# Reshaping a nanobody against a MarR family regulator

The target is a MarR family DNA-binding transcriptional regulator from Micromonospora.

Target sequence: MGDSGNWLDDREQQVWRTFHRMRNQLTLALGQSLQQDSGISESDFEVLAALAAAPDQTMRARTLRAELQWEKSRLAHQIRRMEQRGLVAREECVEDGRAPLVRLTEAGRTTIRSAAPAHAARVRELFFAGLTPAQVEALHEAAAVVLSRLHRNCPAELP

Starting nanobody, numbered sequentially along the chain: QVQLQESGGGLVQAGGSLRLSCAASGGTFSTNAMGWFRQAPGKEREFVAASERLFEKEYYADSVRGRFTISRDNAKNTVYLEMNSLKPEDTAVYYCAAVGPFGGPPNSERAYEFWGQGTQVTVSS

Predicted starting complex, target first:
């Protein structure tokens, strides 16, 4: 029975609270594991993974920001920090030099090659190990429904 | 946003060769793996081959190992499948597929987020 119009019902509130708490605690635990196992943050990992998957391990900053769905200032700050640690390098665009290219360094490539399988193992241990196959399928199905609704042509531009 | 366009399919006699191409375009180009799946009439879609960037590895189904070769051209953002010593049982629709920057095992259909429309390969006896 929906109560008070604008509020989640009791079951929705329980699910939302549990999901939110799980997401926060899982993010913290996985971040700690990345730091312990590979000496990097989650944000470092996302940048390294995107670059490792790119042609020639290089991407324009604009393209990388779009891939990660980050704000421009967040990416700029993150790239600077990672460059100072030797994980990435900014380079002039060979074509026109206006938008910087971001490239994995050798150290960055070594880092992500070690971090990616280690991170997958931690995700398996912390998230999947206690779930039944039915629960895993239900999670996938639910997430797909929500993502489909979020990706229905940008809300400001429905055709 | 990644769009995949296959080409190179057709009719060939048993023992012959074909080269399939798949060009990736649009949005982002962070595809850790690109590969090929195939579906014969009345059968489930099956893995054929994939090229993965993180560890620079190629993967092949046992049924095609030694006969098919996968390669990538980064300048063209294109993956190729050289198919040699073709057999009638290789007849199928071949689909190009790609997985994003952090993906699962390259031989798993479920790991692949982006798919082409498919190209027909027919091997006559």
């Amino acid at each position: 029975m929906g109560d008070s119009g604008n509020w989640l019902d009791d079951r929705e509130q329980q699910v939302w609270r549990t999901f939110h708490r799980m997401r926060n605690q899982l993010t913290l635990a996985l971040g700690q594991s990345l730091q312990q196992d590979s000496g990097i943050s989650e944000s470092d990992f996302e940048v390294l993974a995107a670059l490792a998957a790119a042609p020639d391990q290089t991407m324009r900053a604009r393209t990388l920001r779009a891939e990660l769905q980050w704000e421009k200032s967040r990416l700029a700050h993150q790239i600077r920090r990672m460059e100072q640690r030797g994980l990435v390098a900014r380079e002039e665009c060979v074509e026109d030099g206006r938008a910087p290219l971001v490239r994995l360094t050798e150290a960055g490539r070594t880092t992500i090659r070690s971090a990616a399988p280690a991170h997958a193992a931690r995700v398996r241990e912390l998230f999947f190990a206690g779930l039944t196959p039915a629960q895993v399928e239900a999670l996938h199905e639910a997430a797909a429904v929500v993502l489909s609704r979020l990706h229905r042509n940008c809300p400001a531009e429905l055709p | 946003q990644v769009q995949l366009q296959e080409s190179g399919g057709g009719l060939v006699q048993a023992g012959g060769s074909l080269r399939l191409s798949c060009a990736a375009s649009g949005g982002t180009f962070s595809t850790n793996a690109m590969g090929w799946f195939r579906q014969a009439p009345g059968k489930e879609r099956e893995f054929v081959a994939a090229s993965e960037r993180l560890f620079e590895k190629e993967y092949y189904a046992d049924s095609v190992r030694g006969r098919f070769t996968i390669s990538r051209d980064n300048a063209k953002n294109t993956v190729y499948l050289e198919m040699n010593s073709l057999k009638p049982e290789d007849t199928a629709v071949y689909y190009c597929a790609a997985v994003g920057p952090f993906g699962g095992p390259p031989n798993s259909e479920r790991a692949y987020e982006f798919w082409g429309q498919g190209t027909q390969v027919t091997v006559s006896s």

Every structure here, like every gain, loss or lack of change in affinity, is computed rather than measured.

## T31S and N32F

In the binder's CDR1, T31 forms a backbone-to-backbone hydrogen bond with target A53, which binder N32 only grazes. What happens with T31S and N32F?

Predicted affinity falls sharply, and the starting design remains the current lead. No reliable pose emerges. A phenyl ring may be too bulky at position 32, but either substitution could be responsible.

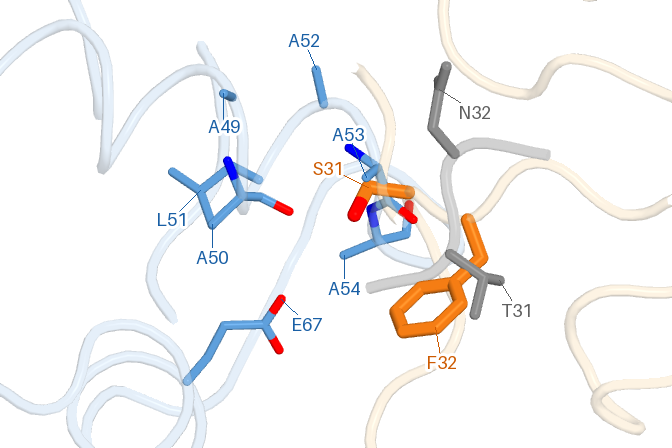
T31S and N32F overlaid on the earlier pose near target A53, with old side chains gray, new ones orange and target residues blue. Each close-up shows one of several predicted models, with close polar atoms joined by dashes; only those that persist from model to model count as bonds in the text.

## F29Y and F102I

Binder F29 rests against target P55, and F102 in CDR3 against target F45. How does the design respond to F29Y and F102I?

The pair is predicted to improve binding and is carried forward. Y29 lies on the target's helical A49 and A50, I102 still meets F45, and binder N32 settles against target A53. Binder T28 and S30 lose their hydrogen bonds to the target, so better nonpolar packing may outweigh those losses.

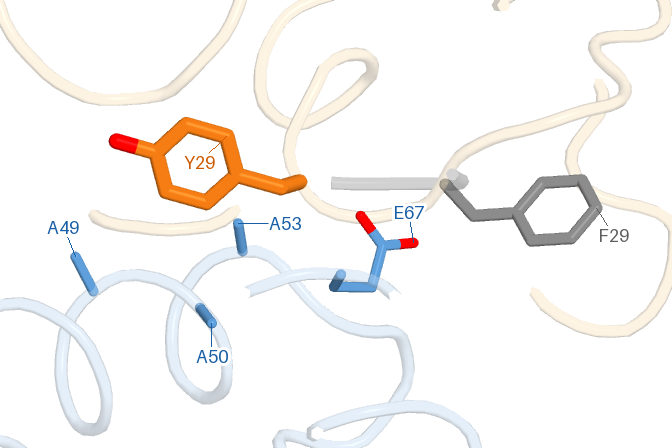
F29Y near target A49 and A50, with the old binder overlaid on the new pose.

## T31I and A111G

In the current lead, neither T31 nor CDR3's A111 holds a steady target contact. What follows from T31I and A111G?

Predicted affinity rises, and both substitutions stay. I31 restores the backbone bond to target A53, while binder S30 bonds to the backbone of target A50 and the Y29 backbone to target E67. Isoleucine may favor a loop shape that aligns these groups, although G111 could also contribute.

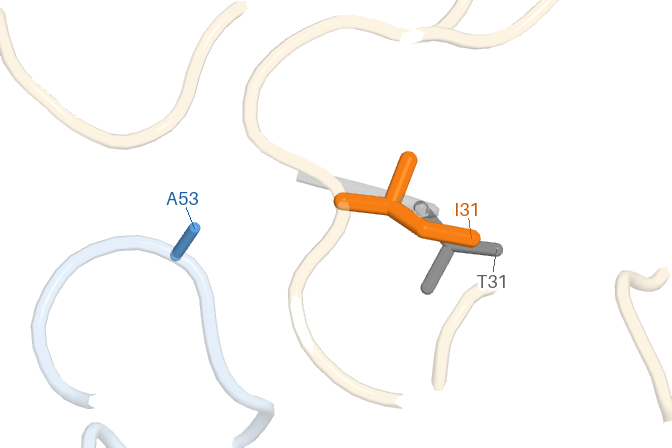
T31I beside target A53.

## F55Y and P101S

F55 in CDR2 lies against target R113 and P117, and P101 in CDR3 covers target A49 and A50. What do the hydroxyl groups of F55Y and P101S bring?

The step is predicted to be neutral, so the current lead stands. Y55 hydrogen-bonds with R113 but leaves P117, S101 has no lasting contact, and binder L54 slips off target I112. Polar gains may roughly offset lost packing.

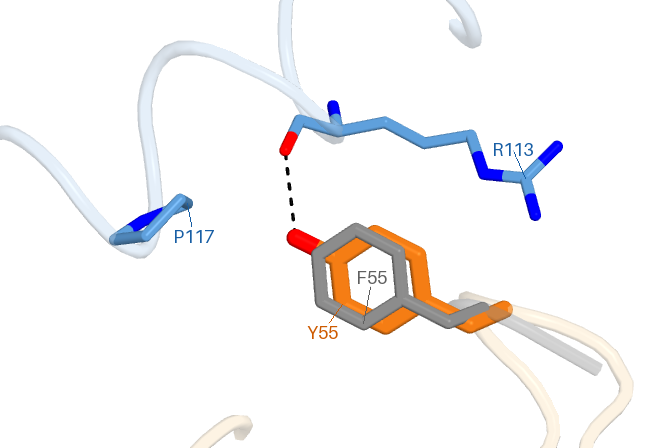
F55Y with target R113 and P117.

## T28K and E56Y

Binder T28 brushes target E67, while E56 in CDR2 forms a salt bridge with target R109. Where do T28K and E56Y take the design?

They are expected to reduce affinity greatly and are dropped. The variant cannot be placed with confidence. Tyrosine cannot supply the charge that pairs with arginine, a plausible cause, though the lysine may matter too.

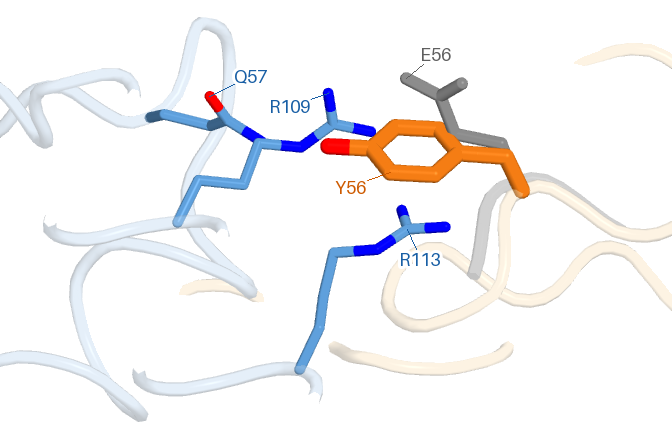
E56Y overlaid on the earlier pose near target R109 and R113.

## L54W and P101L

Binder L54 nestles against target I112 and R113, its backbone bonding to R113, and binder P101 sits on target A49 and A50. What if both grow, through L54W and P101L?

The predicted effect is negative, and neither is kept. W54 lies instead on target A49, A52, A53 and A116, bonding to the A49 backbone. L101 only skims the surface, and binder I102 loses contact with A49. The indole may be too large for leucine's site and crowd CDR3 aside.

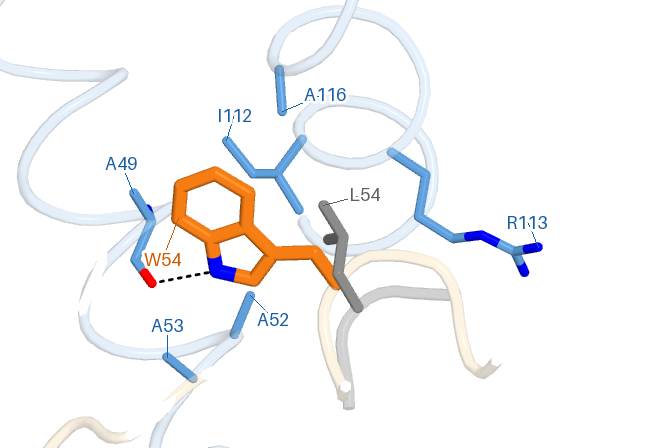
L54W among target A49, A52, A53, I112, R113 and A116.

## T28S and P101F

Binder T28 still only brushes target E67, and P101 still covers target A49 and A50. How do T28S and P101F fare?

This step is predicted to be beneficial and becomes the current lead. S28 hydrogen-bonds to E67, while binder S30 gives up a bond to that residue. F101 has no steady target contact despite its size. The smaller serine may aim its hydroxyl more freely, but the contacts do not fully explain the gain.

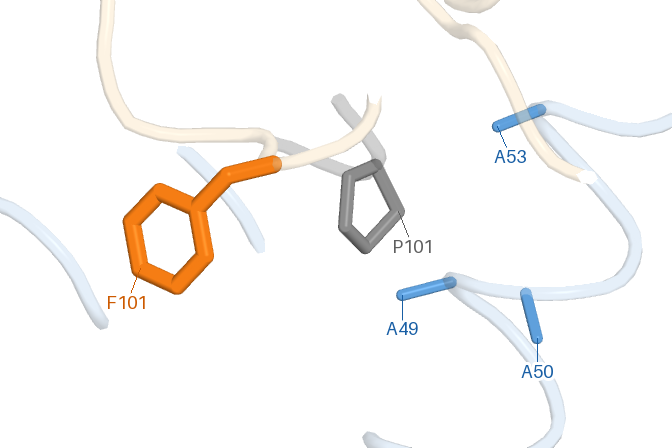
P101F near target A49, A50 and A53.

## S28D and Y29R

Binder S28 bonds to target E67. So does the backbone of Y29, whose ring now lies among target A54, P55, M59 and T63. What comes of adding charges with S28D and Y29R?

Predicted affinity is essentially unchanged, and the current lead stays. D28 forms a salt bridge with target R60, bonds to T63 and touches M59, while R29 pairs with E67. These complementary charges may just compensate for losing the ring's packing and binder L54's contact with target I112.

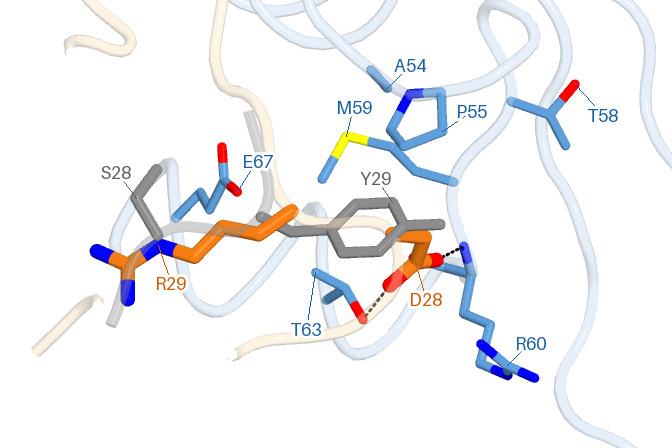
S28D and Y29R near target M59, R60, T63 and E67.

## I31Y and F55E

Binder I31 bonds backbone to backbone with target A53. F55 leans on target R113 and P117, its backbone bonding to R113. What should we expect from I31Y and F55E?

They are predicted to impair binding severely and are discarded, with no dependable pose to inspect. Glutamate near arginine sounds attractive, but it probably cannot replace a ring lying against arginine and proline. The tyrosine's share is unknown.

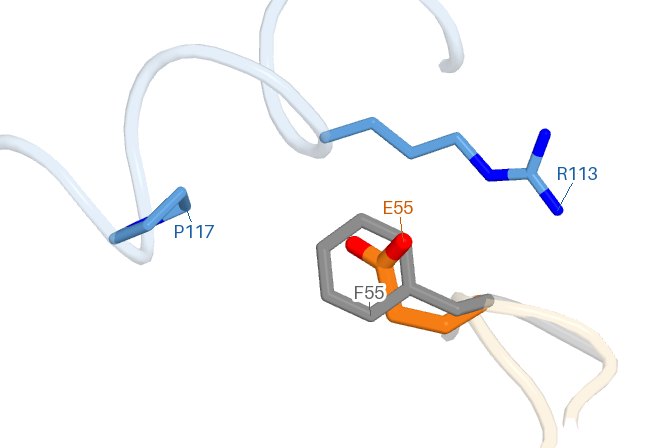
F55E overlaid on the earlier pose beside target R113 and P117.

## G27V and E56Q

Binder G27 lightly touches target E67, L158 and P159, and E56 now pairs with both target R109 and R113. What is the effect of G27V and E56Q?

Predicted affinity falls, so both are left behind. Q56 retains only a hydrogen bond to R113, and V27 finds no stable partner. Glutamine has glutamate's shape without its charge, suggesting that the charge matters. However, binder Y29 also leaves target A54, P55 and M59, so a shifted CDR1 may contribute.

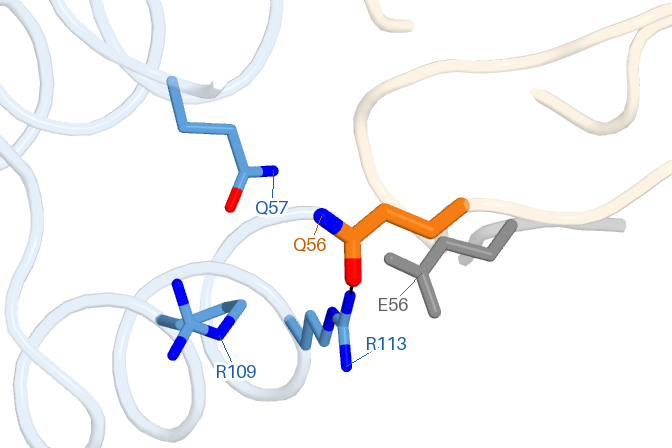
E56Q with target Q57, R109 and R113.

## G27P and I31F

Binder G27 has only glancing contacts, and I31 holds target A53 through its backbone. How do G27P and I31F play out?

The predicted effect is neutral, and the current lead is retained. P27 grazes target E67, and F31 keeps the bond to A53. A backbone contact can survive a change of side chain, which probably explains the tolerance.

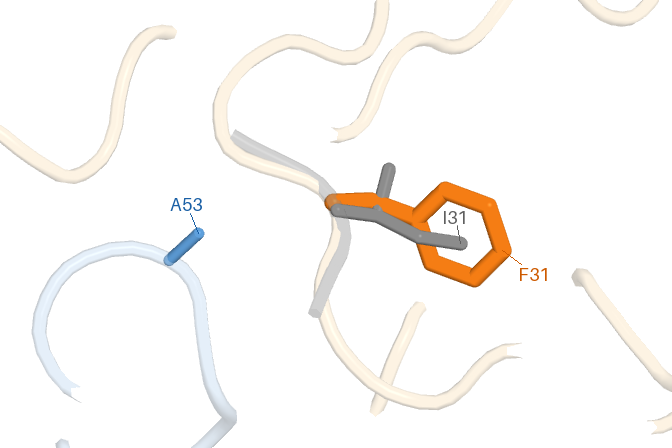
I31F beside target A53.

## S28N and L54E

Binder S28 hydrogen-bonds to target E67, and L54 fits against target I112 and R113. What do S28N and L54E do?

The pair is predicted to be strongly deleterious and is not kept. No convincing complex is modelled. Placing a carboxylate against nonpolar I112 would likely cost it its surrounding water, though the asparagine's effect cannot be separated.

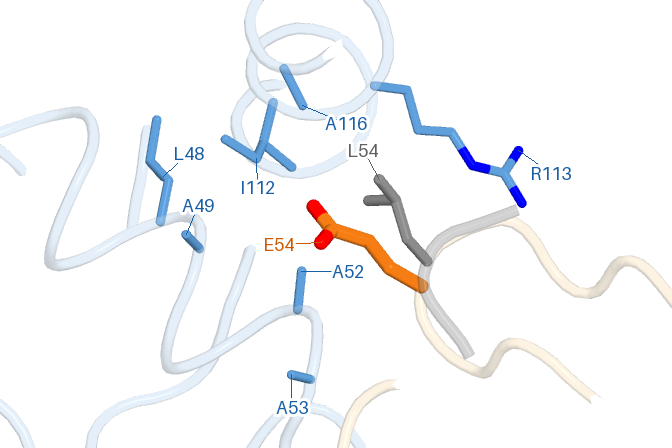
L54E overlaid on the earlier pose near target I112, R113 and A116.

## Y29R and N32K

Binder Y29 lies across target A54, P55, M59 and T63, while N32 scarcely reaches target A53. What if Y29R and N32K make both basic?

Predicted affinity falls steeply, no trustworthy pose is found, and the current lead stands. Y29R is tolerated alongside S28D, so suspicion turns to lysine at position 32, where phenylalanine also accompanies a large drop. Alternatively, R29 may need D28 beside it.

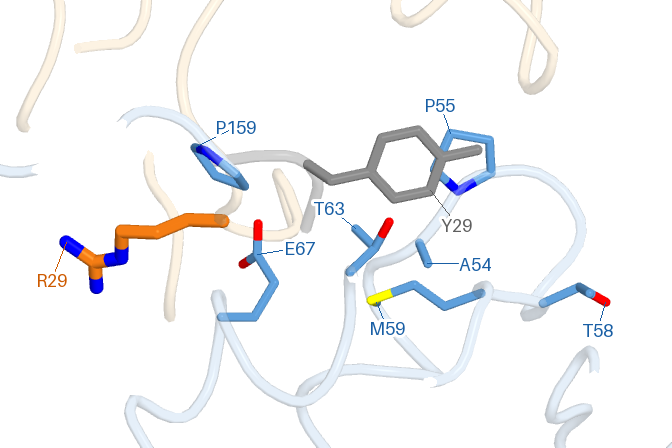
Y29R overlaid on the earlier pose near target P55, M59, T63 and E67.

## L54E and F55Y

Binder L54 and F55 together cover I112, R113 and P117 on a target helix. How does this patch take L54E and F55Y?

The predicted effect is strongly negative, leaving no credible pose, and the pair is set aside. F55Y is part of an earlier neutral step, whereas L54E accompanies a large loss with either partner. Charge at position 54 is therefore the likelier cause.

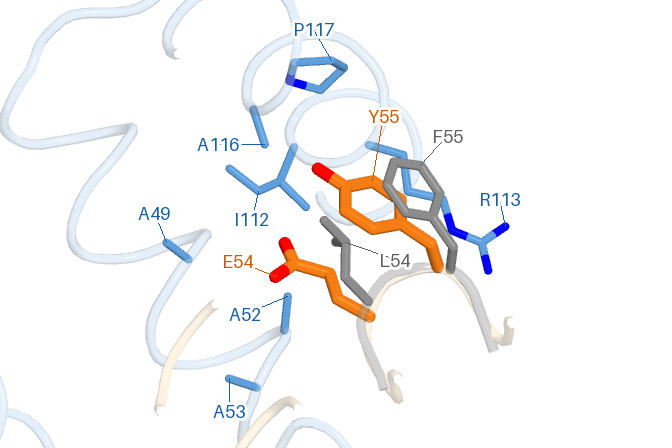
L54E and F55Y overlaid on the earlier pose near target I112, R113 and P117.

## S30K and R110A

Binder S30 bonds to the backbone of target A50 and touches A50 and A53. R110 in CDR3 forms a salt bridge with target E137. What results from S30K and R110A?

They are expected to reduce affinity and are not adopted. K30 contacts target A50, A53 and E67 but lacks serine's hydrogen bond, and A110 loses the salt bridge. Either missing polar interaction could account for the decline.

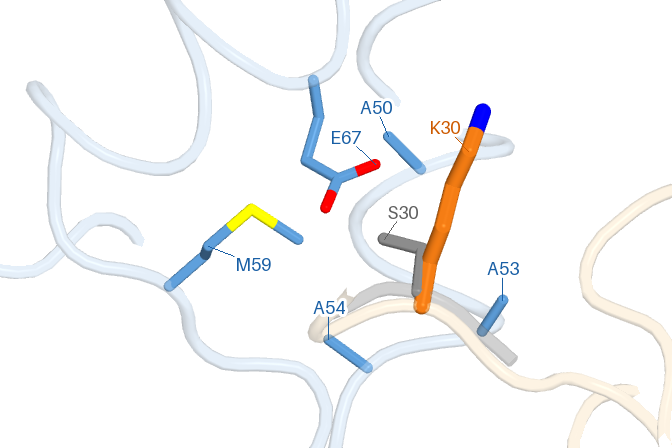
S30K near target A50, A53 and E67.

## S30F and L54W

Binder S30 sits against target A50 and A53, and L54 against target I112 and R113. What happens when S30F and L54W put rings at both sites?

Predicted affinity falls far below that of the current lead, which stays. The variant has no well-defined pose. L54W already features in a milder loss, and F30 may add to it by crowding the helix and removing a bonding hydroxyl.

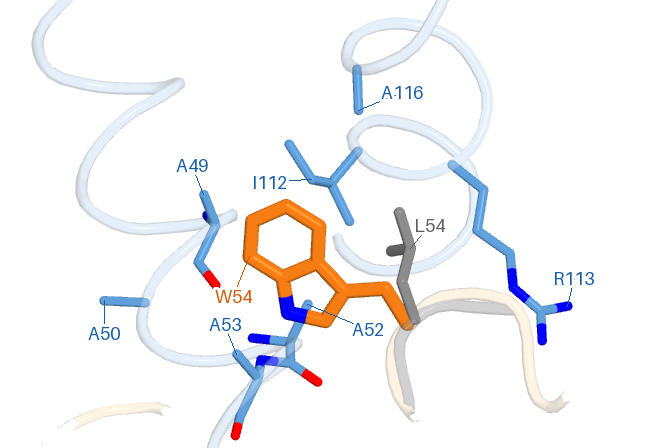
L54W overlaid on the earlier pose near target A49, A52, I112 and R113.

## Y29L and R53I

Binder Y29 covers target A54, P55, M59 and T63. Binder R53, in CDR2, lies along target A53 and A54 and bonds to the A53 backbone. What about Y29L and R53I?

They are predicted to impair binding greatly and are rejected. With no reliable pose, the cause is uncertain. Leucine may cover less surface than tyrosine, while isoleucine lacks arginine's reach and side-chain hydrogen-bond donors.

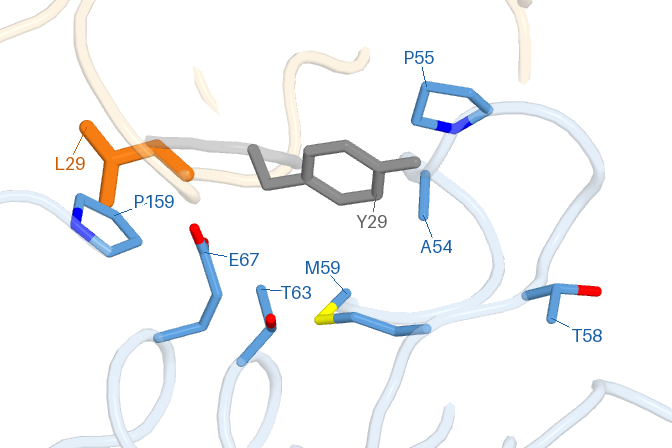
Y29L overlaid on the earlier pose near target A54, P55, M59 and T63.

## T28S, F29Y, T31I, P101F, F102I and A111G together

The best design carries these substitutions. Its predicted affinity is far above that of the start, and its interface is modelled with confidence.

Final sequence: QVQLQESGGGLVQAGGSLRLSCAASGGSYSINAMGWFRQAPGKEREFVAASERLFEKEYYADSVRGRFTISRDNAKNTVYLEMNSLKPEDTAVYYCAAVGFIGGPPNSERGYEFWGQGTQVTVSS

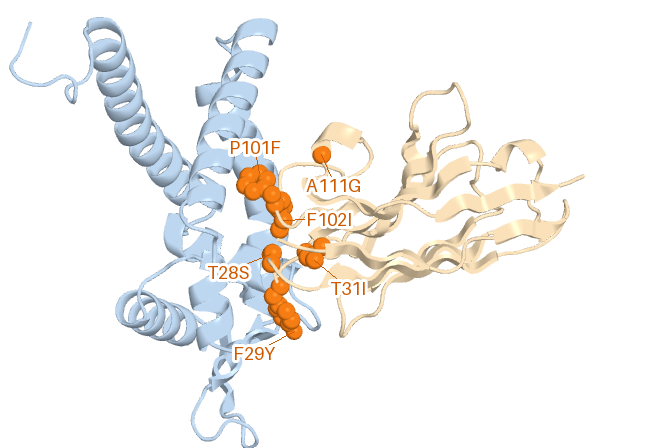
The whole final complex, with the target pale blue, the binder pale orange and side chains that differ from the start as orange spheres.

What, then, does this target want from a binder? Since the substitutions come in pairs, single-position preferences are inferences. In CDR1, the predictions favor small hydroxyl side chains at 28 and 30, bonding to target E67 and the A50 backbone. They favor tyrosine at 29 over target A54, P55, M59 and T63, although D28 with R29 does about as well. Position 31 accepts isoleucine or phenylalanine while its backbone bonds to target A53.

In CDR2, they favor the original residues: arginine at 53 reaching the target backbone, leucine at 54 against target I112, an aromatic ring at 55 on target R113, and glutamate at 56 pairing with target R109 and R113. In CDR3, nonpolar I102 meets target A49, and R110 pairs with target E137. Framework N74 and N77 add contacts with target D56 and P55, respectively.

The predictions disfavor variants with glutamate or tryptophan at binder position 54, glutamate at 55, or large side chains at 30 and 32, as well as those that remove the charges at 53, 56 or 110.